Engineer: The target is a bacterial Rieske (2Fe-2S) protein.

Target sequence: MVNSQYQREFGTWIIRLQDGRFFAMESRCTHLGCTPSWMESQKKFKCPCHGSGYYITGLNFEGPAPRPMDRFKISIAEDGQLQVDKTIKYPGIPGRESNEVYPQSLLKA

Starting antibody Fv: VH: EVQLLESGGGLVQPGGSLRLSCAASGFLFDLYVMSWVRQAPGKGLEWVSAIEVDGINTYYADSVKGRFTISRDNSKNTLYLQMNSLRAEDTAVYYCAKRVGPLDYWGQGTLVTVSS VL: DIQMTQSPSSLSASVGDRVTITCRASQSIETLLNWYQQKPGKAPKLLIYAVNYLRSGVPSRFSGSGSGTDFTLTISSLQPEDFATYYCQQSYSGLRLTFGQGTKVEIK

The two are predicted to dock like this:
């Protein structure tokens, strides 16, 4: 599930995987910085500028984007709400799933 | 661990049909584009087909377009290739593969022989 | 389609040799170039993704370089287990993939 609630003001998607884990992802294409759109029926992000495609995990699989989209640190605040710290970024590594490279980017609720 | 297990290969006459299956385990199958790649005896690798996670958007090499149909059943973690109107040049080992940009995991392959 | 041309088609080398294989794309693929190793009777294995990122477990004697249209795979000191066929492959053009024709590395 892709939550776009914070995309316009904070440039961030909140994503929940089928196994219940969460992560926060910067809504910025790694090619030249356009904002991809989430295509719900196709289950992919698609960048309108040059056609880069990304899986829900942020891993790029088509087009000119050179690496996965970046993630931010996510945690549970004391009041029980999700907290995203955009000062801590996990940059996507070409050819690697960020779930594997950055297990700390995932939150188990 | 990621595993991909192809089945359904065999000997078939020109003009015949076969259906290949690839059973997947060890990863979230419905998150990834899946592909078929083939290799004729003594030849190089040839991409055949890919299917997006939704099971609707499909892509084919020109050499197989109109004859082969890729499909997936995400509830069974299975990828399929329906091959119709087979020709001698379709003789190859067929590999199922998982896409992460490149193809990071491949099955062991299943041999299809098209011969009179 | 984007055509991938490898050179040489085959080579003979001795253990310890430095081996260089080249791959040329018919148009720019930026850095979306991958390398695979295949031993006889086995499925291909991904070695290197995105030009120069080694897959986990791949020995450091393997390296890649290039961008745009011209790419190189280098084995700095050939080992007995490296005798295989190597393929380059582009992943730039949507979901369509194309492979180079392969380079067979044989023992001299």
């Amino acid at each position: 599930m892709v939550n776009s609630q914070y995309q316009r003001e904070f440039g961030t998607w909140i994503i929940r995987l089928q196994d219940g884990r969460f992560f926060a992802m910067e809504s910025r294409c790694t090619h030249l910085g356009c904002t991809p759109s989430w295509m719900e029926s196709q289950k992919k992000f698609k960048c309108p500028c040059h056609g880069s495609g990304y899986y829900i995990t942020g891993l790029n699989f088509e087009g000119p984007a050179p690496r996965p989209m970046d993630r931010f640190k996510i945690s549970i605040a004391e009041d029980g709400q999700l907290q995203v710290d955009k000062t801590i970024k996990y940059p996507g590594i070409p050819g690697r799933e960020s779930n594997e490279v950055y297990p700390q980017s995932l939150l188990k609720a | 661990e990621v595993q991909l297990l192809e089945s359904g290969g065999g000997l078939v006459q020109p003009g015949g049909s076969l259906r290949l299956s690839c059973a997947a385990s060890g990863f979230l199958f419905d998150l990834y584009v899946m592909s078929w790649v083939r290799q004729a005896p003594g030849k190089g690798l040839e991409w055949v087909s890919a299917i997006e996670v939704d099971g609707i958007n499909t892509y084919y090499a020109d050499s197989v377009k109109g004859r082969f149909t890729i499909s997936r059943d995400n509830s069974k973690n299975t990828l399929y290739l329906q091959m119709n109107s087979l020709r001698a040049e379709d003789t190859a080992v067929y590999y199922c593969a998982k896409r992460v940009g490149p193809l990071d995991y491949w099955g062991q392959g299943t041999l299809v022989t098209v011969s009179s | 389609d984007i055509q991938m041309t490898q050179s040489p088609s085959s080579l003979s080398a001795s253990v310890g040799d430095r081996v260089t294989i080249t791959c040329r794309a018919s148009q720019s693929i930026e850095t979306l170039l991958n390398w695979y190793q295949q031993k006889p009777g086995k499925a291909p294995k991904l070695l290197i993704y995105a030009v120069n990122y080694l897959r986990s477990g791949v020995p450091s004697r393997f390296s890649g370089s290039g961008s745009g249209t011209d790419f190189t795979l280098t084995i700095s000191s050939l080992q007995p287990e490296d005798f295989a066929t190597y393929y380059c492959q582009q992943s730039y053009s949507g979901l369509r993939l194309t492979f180079g024709q392969g380079t067979k590395v044989e023992i001299k």

Analyst: Every structure and outcome here is computed, and none is measured.

Engineer: Numbering each chain sequentially, the first variant has light-chain T31N and Y92F. T31 grazes target P66, while Y92 packs against target P64 and shares a backbone hydrogen bond with G63. What happens?

Analyst: The modelled interface deteriorates sharply, leaving no reliable pose. Phenylalanine keeps the ring and backbone, so the old contacts offer little explanation.

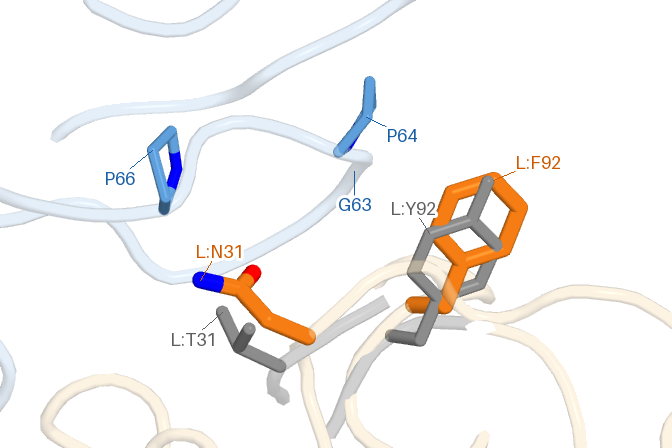
Light-chain Y92F and T31N near target G63, P64 and P66, with old side chains gray, new ones orange and target residues blue. These views use one predicted model apiece and draw its polar contacts as dashes; some don't hold up in repeat predictions, and the text doesn't count them.

Engineer: What about heavy-chain Y32M with light-chain L32W and S91W? Y32 packs against target Y55 and E97 and hydrogen-bonds to E97. L32 rests on target P64, and S91 brushes F61 and E62.

Analyst: That is predicted to be very damaging, with no dependable placement. Methionine lacks tyrosine's ring and hydroxyl, and two tryptophans may crowd the surface.

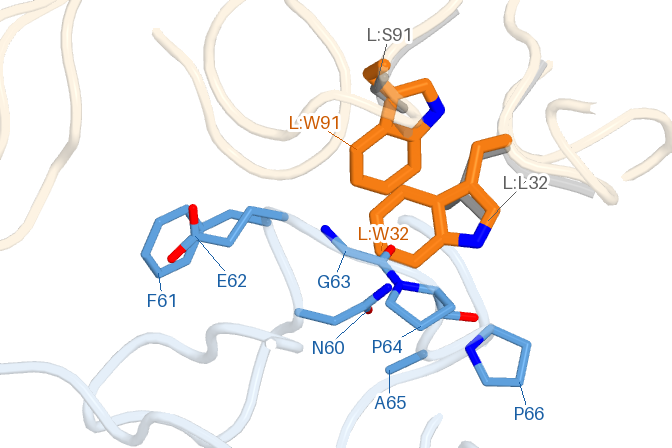
Light-chain L32W and S91W, laid onto the earlier pose, beside target N60 through P66.

Engineer: And heavy-chain D30H with Y32D? D30 hydrogen-bonds to target Q18, and Y32 holds target Y55 and E97.

Analyst: The prediction is strongly harmful, and the pose again becomes uncertain. Aspartate would put a negative charge near target E97, a plausible source of repulsion.

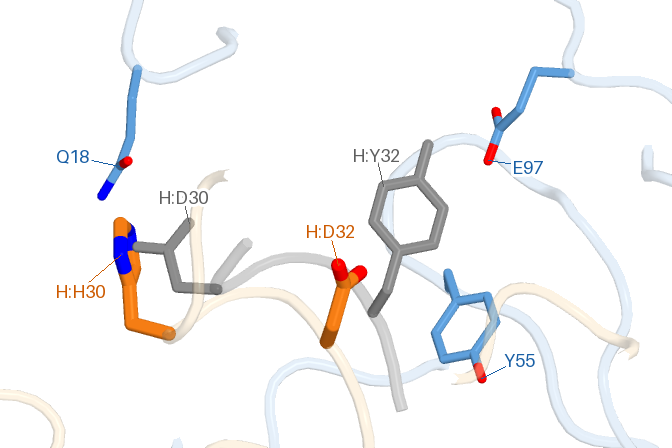
Heavy-chain Y32D and D30H with target Q18, Y55 and E97.

Engineer: Next come heavy-chain L31I and V33A, in CDR-H1. L31 skims target Y55, I56 and T57. V33 packs against target Y55 and F61, with a backbone hydrogen bond to Y55.

Analyst: The modelled interface improves greatly, making this the baseline. I31 packs against target I56, while A33 only grazes Y55, and heavy-chain R99 loses its bond to the target's F61 backbone. Isoleucine's branching may fit better, or alanine may relieve crowding.

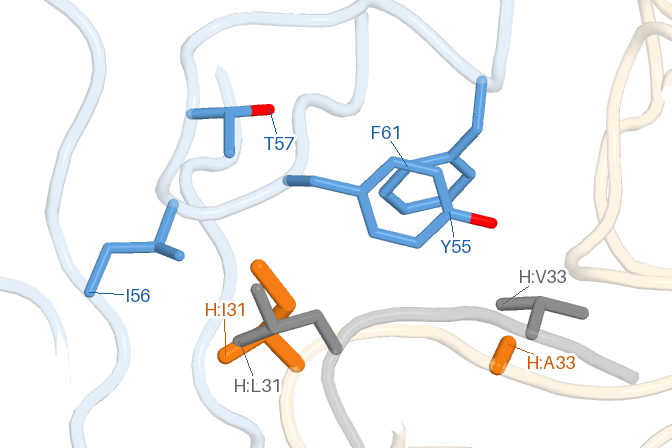
Heavy-chain L31I and V33A with target Y55, I56, T57 and F61.

Engineer: How do heavy-chain V53P, V100G and P102F fare? V53 lies against target K43. V100 now packs against target F61 and bonds to Y55 through its backbone. P102 has no stable contact.

Analyst: They are predicted to be advantageous, and all three enter the baseline. P53 touches target K43 and Y55, F102 reaches G95, and G100 makes only faint contact. Heavy-chain D30 gains a salt bridge to target K43, I31 adds target T57, and R99 recovers its bond to target F61. Glycine may let CDR-H3 settle, though its effect isn't isolated.

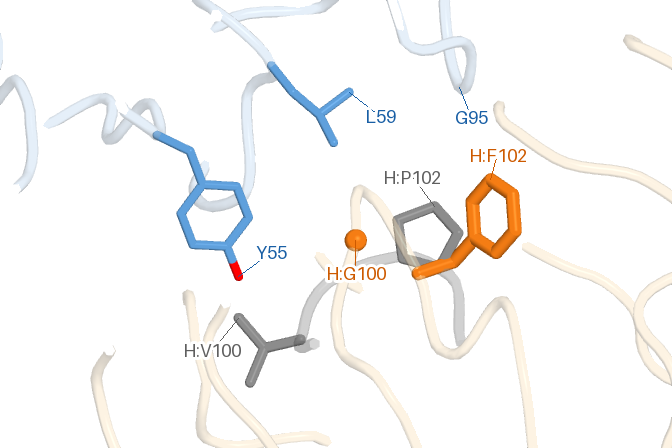
Heavy-chain V100G and P102F near target Y55, L59 and G95, with the old binder laid onto the new pose.

Engineer: Suppose we take heavy-chain N57T and G100V. N57 brushes target Q42, and G100 sits lightly by target Y55 and L59 through F61.

Analyst: The modelled interface deteriorates badly. T57 has no lasting contact. V100 packs against target L59, but heavy-chain I31, E52 and P53 lose packing on target T57, K44 and Y55, respectively. Valine may nudge the heavy chain out of register.

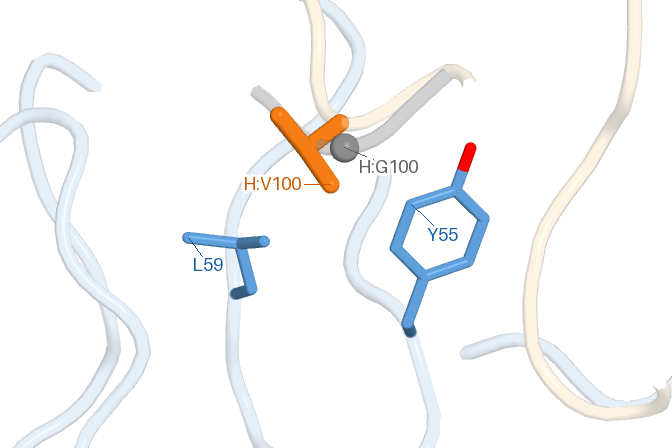
Heavy-chain G100V with target Y55 and L59.

Engineer: What of heavy-chain I31Y with light-chain Y53S and S91Y? I31 packs against target I56 and T57, Y53 against target P94, and S91 skims target F61 through G63.

Analyst: This is predicted to be highly damaging. Y31 keeps target I56 but trades T57 for L17 and Q18. S53 hardly reaches target P94, and Y91 meets F61. Heavy-chain R99 gains a salt bridge to target E97, yet both it and A33 lose backbone hydrogen bonds to target Y55. The new rings may displace the loops.

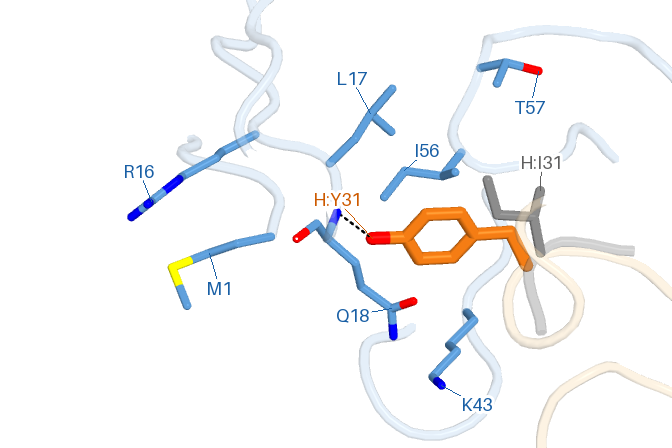
Heavy-chain I31Y with target residues including L17, Q18, I56 and T57.

Engineer: Consider heavy-chain G100N and F102Y with light-chain L32N. G100 lies loosely by target L59, F102 packs against target G95, and L32 against target P64.

Analyst: The set is predicted to be harmful. Y102 and N32 keep those contacts, and N100 packs against target L59. The light chain gains hydrogen bonds, but heavy-chain I31, P53 and R99 lose contacts with target T57, Y55 and F61, respectively. Those heavy-chain contacts seem to matter more.

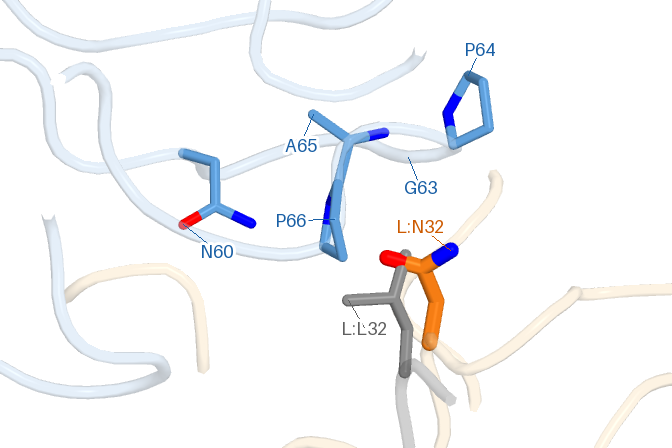
Light-chain L32N with target N60 and G63 through P66.

Engineer: And heavy-chain G100R with light-chain Y92S? G100 has only its faint contacts, while Y92 packs against target G63 and P64 and keeps its backbone bond.

Analyst: The modelled interface deteriorates steeply, although R100 packs against target L59 and forms a salt bridge with target E100. S92 loses contact, and light-chain L32 and Y49 stop packing against target P64 and R96. The charge pair probably cannot offset the added bulk or lost packing.

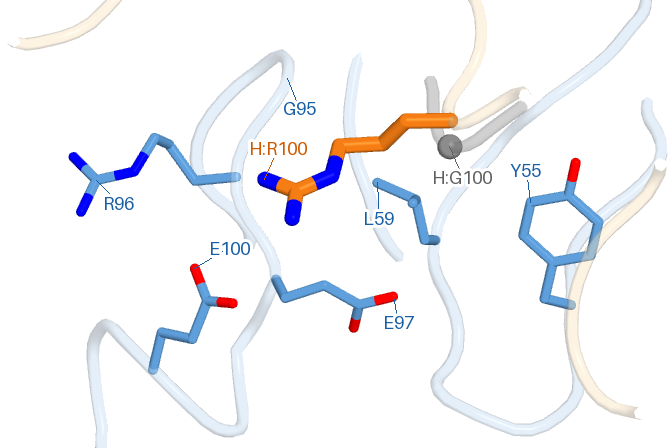
Heavy-chain G100R with target residues including Y55, L59, E97 and E100.

Engineer: What follows from heavy-chain Y32N and light-chain Y92Q? The first tyrosine contacts target Y55 and E97, the second G63 and P64.

Analyst: They are predicted to be severely damaging, and no credible pose emerges. Amides can hydrogen-bond, but presumably cannot replace the rings' broad packing surfaces.

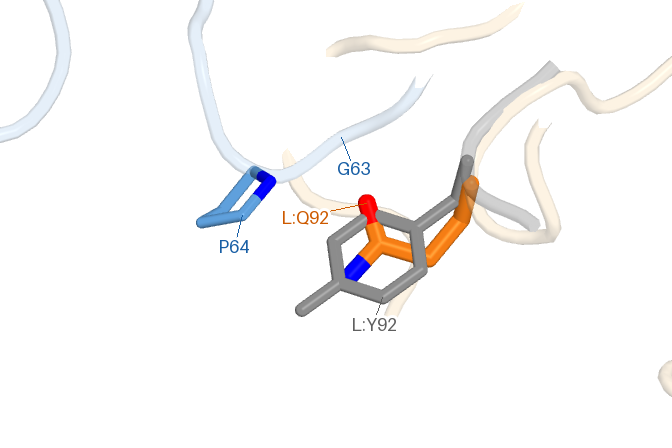
Light-chain Y92Q with target G63 and P64.

Engineer: Then heavy-chain I31D and Y32L? I31 rests on target I56 and T57, and Y32 on target Y55 and E97.

Analyst: The pair is predicted to be very harmful, with the placement unresolved. Aspartate suits a hydrophobic contact poorly, and leucine's side chain cannot bond to target E97.

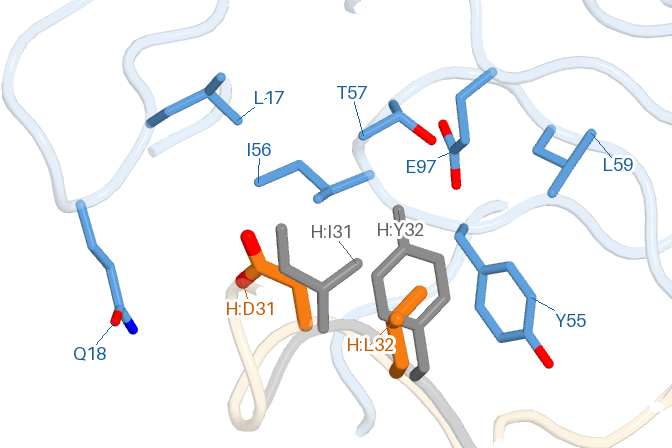
Heavy-chain I31D and Y32L with target residues including Y55, I56, T57 and E97.

Engineer: How about heavy-chain A33R and light-chain G94R? In this baseline, A33 packs against target Y55 and bonds to it through the backbone. G94 grazes target F61 and E62.

Analyst: The modelled interface deteriorates drastically. R33 keeps target Y55, adds F61 and forms a salt bridge with E62. However, both arginines approach target K44, and R94 also nears K46. Heavy-chain D30 loses its salt bridge too. Repulsion from the lysines likely outweighs the attraction.

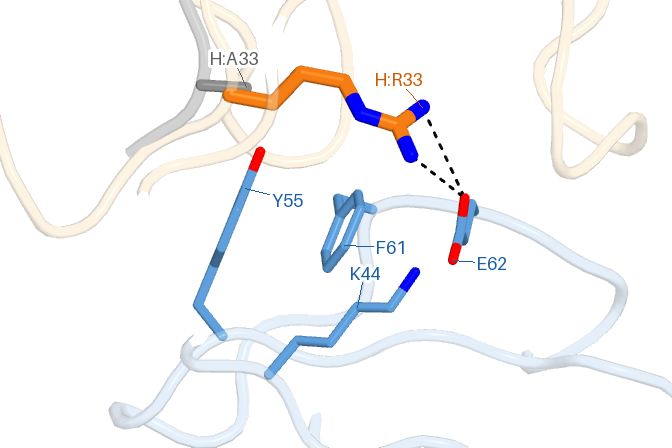
Heavy-chain A33R with target K44, Y55, F61 and E62.

Engineer: Take heavy-chain N57T and G101R with light-chain Y92L. N57 brushes target Q42, G101 skims target L59 and N60, and Y92 holds target G63 and P64.

Analyst: The combination is predicted to be helpful and becomes the baseline. R101 packs against target N60 and G95, while T57 and L92 have no persistent contact, so light-chain Y92 appears dispensable here. Other packing is lost, and heavy-chain E52 approaches the like-charged target E62. Arginine's reach may help, but the contacts don't fully explain the gain.

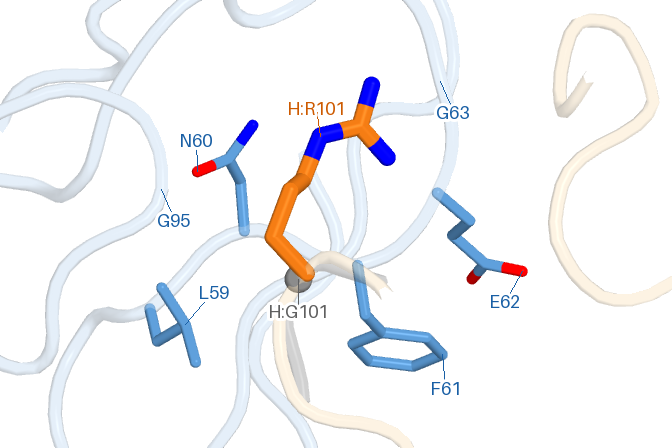
Heavy-chain G101R with target L59 through G63 and G95.

Engineer: What about heavy-chain F102H and light-chain Y53F? By now F102 only grazes target G95, and Y53 only grazes target P94.

Analyst: Both together are predicted to be tolerated, and the baseline stays. The new rings make the same faint contacts, suggesting that little depends on their exact chemistry.

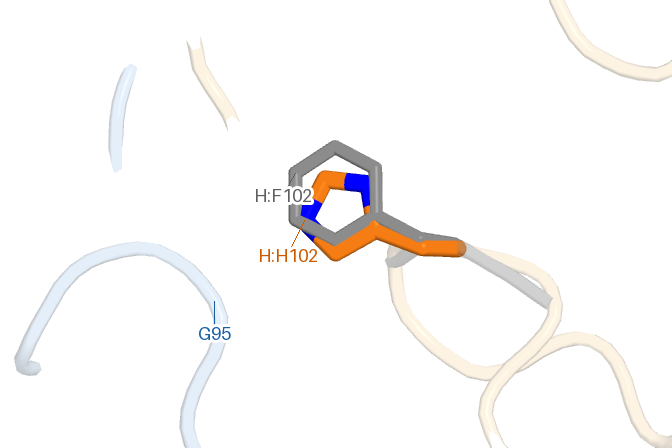
Heavy-chain F102H with target G95.

Engineer: And heavy-chain P53A with R101A? P53 packs against target K43 and Y55, and R101 against target N60 and G95.

Analyst: The modelled interface is essentially unchanged, so we keep the baseline. A53 retains target K43, A101 makes only light contact, and heavy-chain I31 loses target T57. Neither proline nor arginine seems essential, which cautions against crediting R101 for the earlier gain.

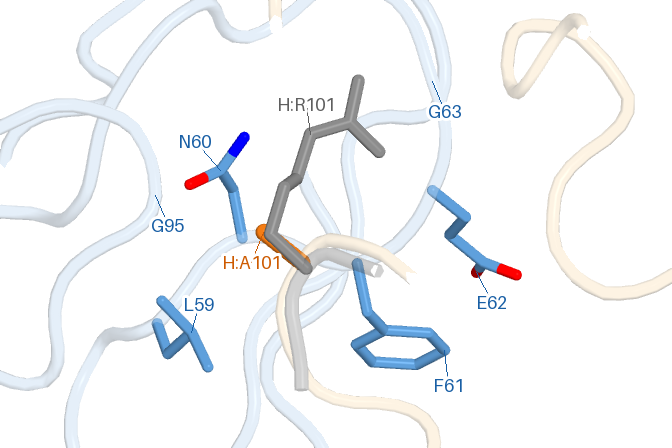
Heavy-chain R101A with target L59 through G63 and G95.

Engineer: What do heavy-chain G100V, R101T and F102Y do? G100 skims target Y55, L59 and F61, R101 packs against target N60 and G95, and F102 brushes G95.

Analyst: They are predicted to be strongly damaging, even though T101 and Y102 hydrogen-bond to the backbones of target N60 and G95. V100 presses against target L59, as every replacement for this glycine does. That suggests the loop needs room or flexibility here, although other changes always accompany it.

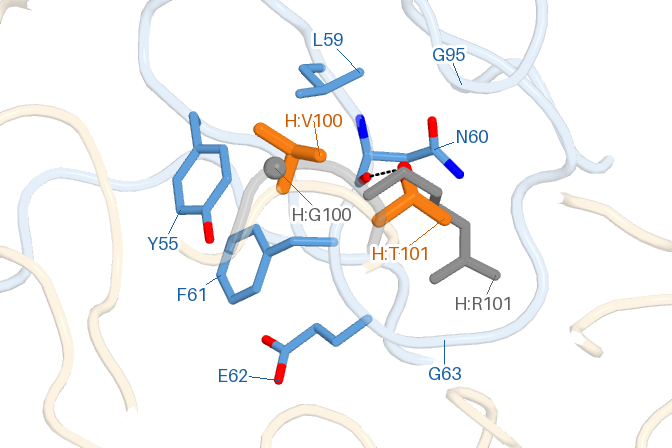
Heavy-chain R101T and G100V with target residues including Y55, L59, N60 and G95.

Engineer: And heavy-chain I31F and R101F with light-chain L95F? I31 packs against target Y55, I56 and T57, R101 against target N60 and G95, and L95 against target F61.

Analyst: The modelled interface deteriorates substantially. F101 keeps arginine's contacts, and F95 adds target Y55. F31 trades target Y55 and T57 for L17 and Q18, while heavy-chain L28 loses target D19. As with tyrosine, a ring at heavy-chain 31 may be too large.

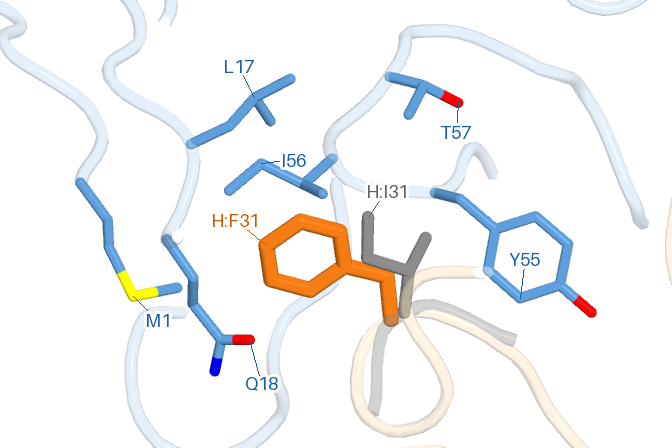
Heavy-chain I31F with target residues including L17, Q18, Y55, I56 and T57.

Engineer: Which design comes out best overall?

Analyst: The one carrying heavy-chain L31I, V33A, V53P, N57T, V100G, G101R and P102F with light-chain Y92L. Its modelled interface is confident and greatly improved over the start.

Final sequence: VH: EVQLLESGGGLVQPGGSLRLSCAASGFLFDIYAMSWVRQAPGKGLEWVSAIEPDGITTYYADSVKGRFTISRDNSKNTLYLQMNSLRAEDTAVYYCAKRGRFLDYWGQGTLVTVSS VL: DIQMTQSPSSLSASVGDRVTITCRASQSIETLLNWYQQKPGKAPKLLIYAVNYLRSGVPSRFSGSGSGTDFTLTISSLQPEDFATYYCQQSLSGLRLTFGQGTKVEIK

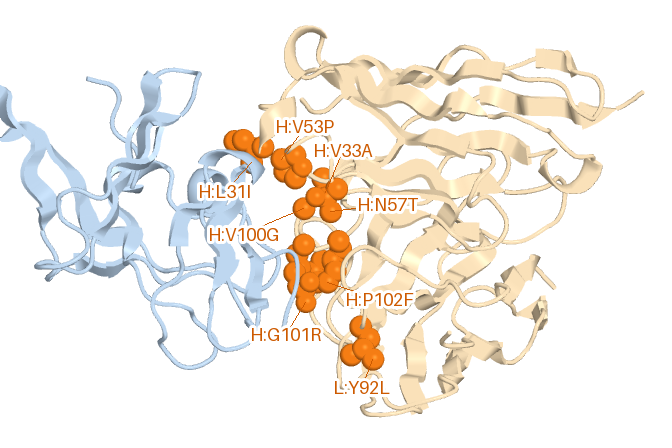
The final complex, with the target pale blue, the binder pale orange and side chains that differ from the start as orange spheres.

Engineer: So what does this target want from a binder?

Analyst: The predictions favor a close heavy-chain fit around target Y55. That means a branched hydrophobic isoleucine at 31, a small alanine at 33, and tyrosine at 32 to pack there and bond to target E97. Every variant replacing that tyrosine loses a reliable pose, though none changes it alone.

Acidic heavy-chain D30 and E52 pair with target K43 and K44, while heavy-chain R99 bonds to target Y55 and F61, with glycine favored beside it at 100. Light-chain Y49 and L95 add packing on target G95 and F61. Heavy-chain 53, 101 and 102 and light-chain 53 allow some latitude.

The predictions argue against rings or negative charge at heavy-chain 31, side chains at heavy-chain 100, positive charge near target K44 and K46, and new peripheral contacts that cost the fit around target Y55.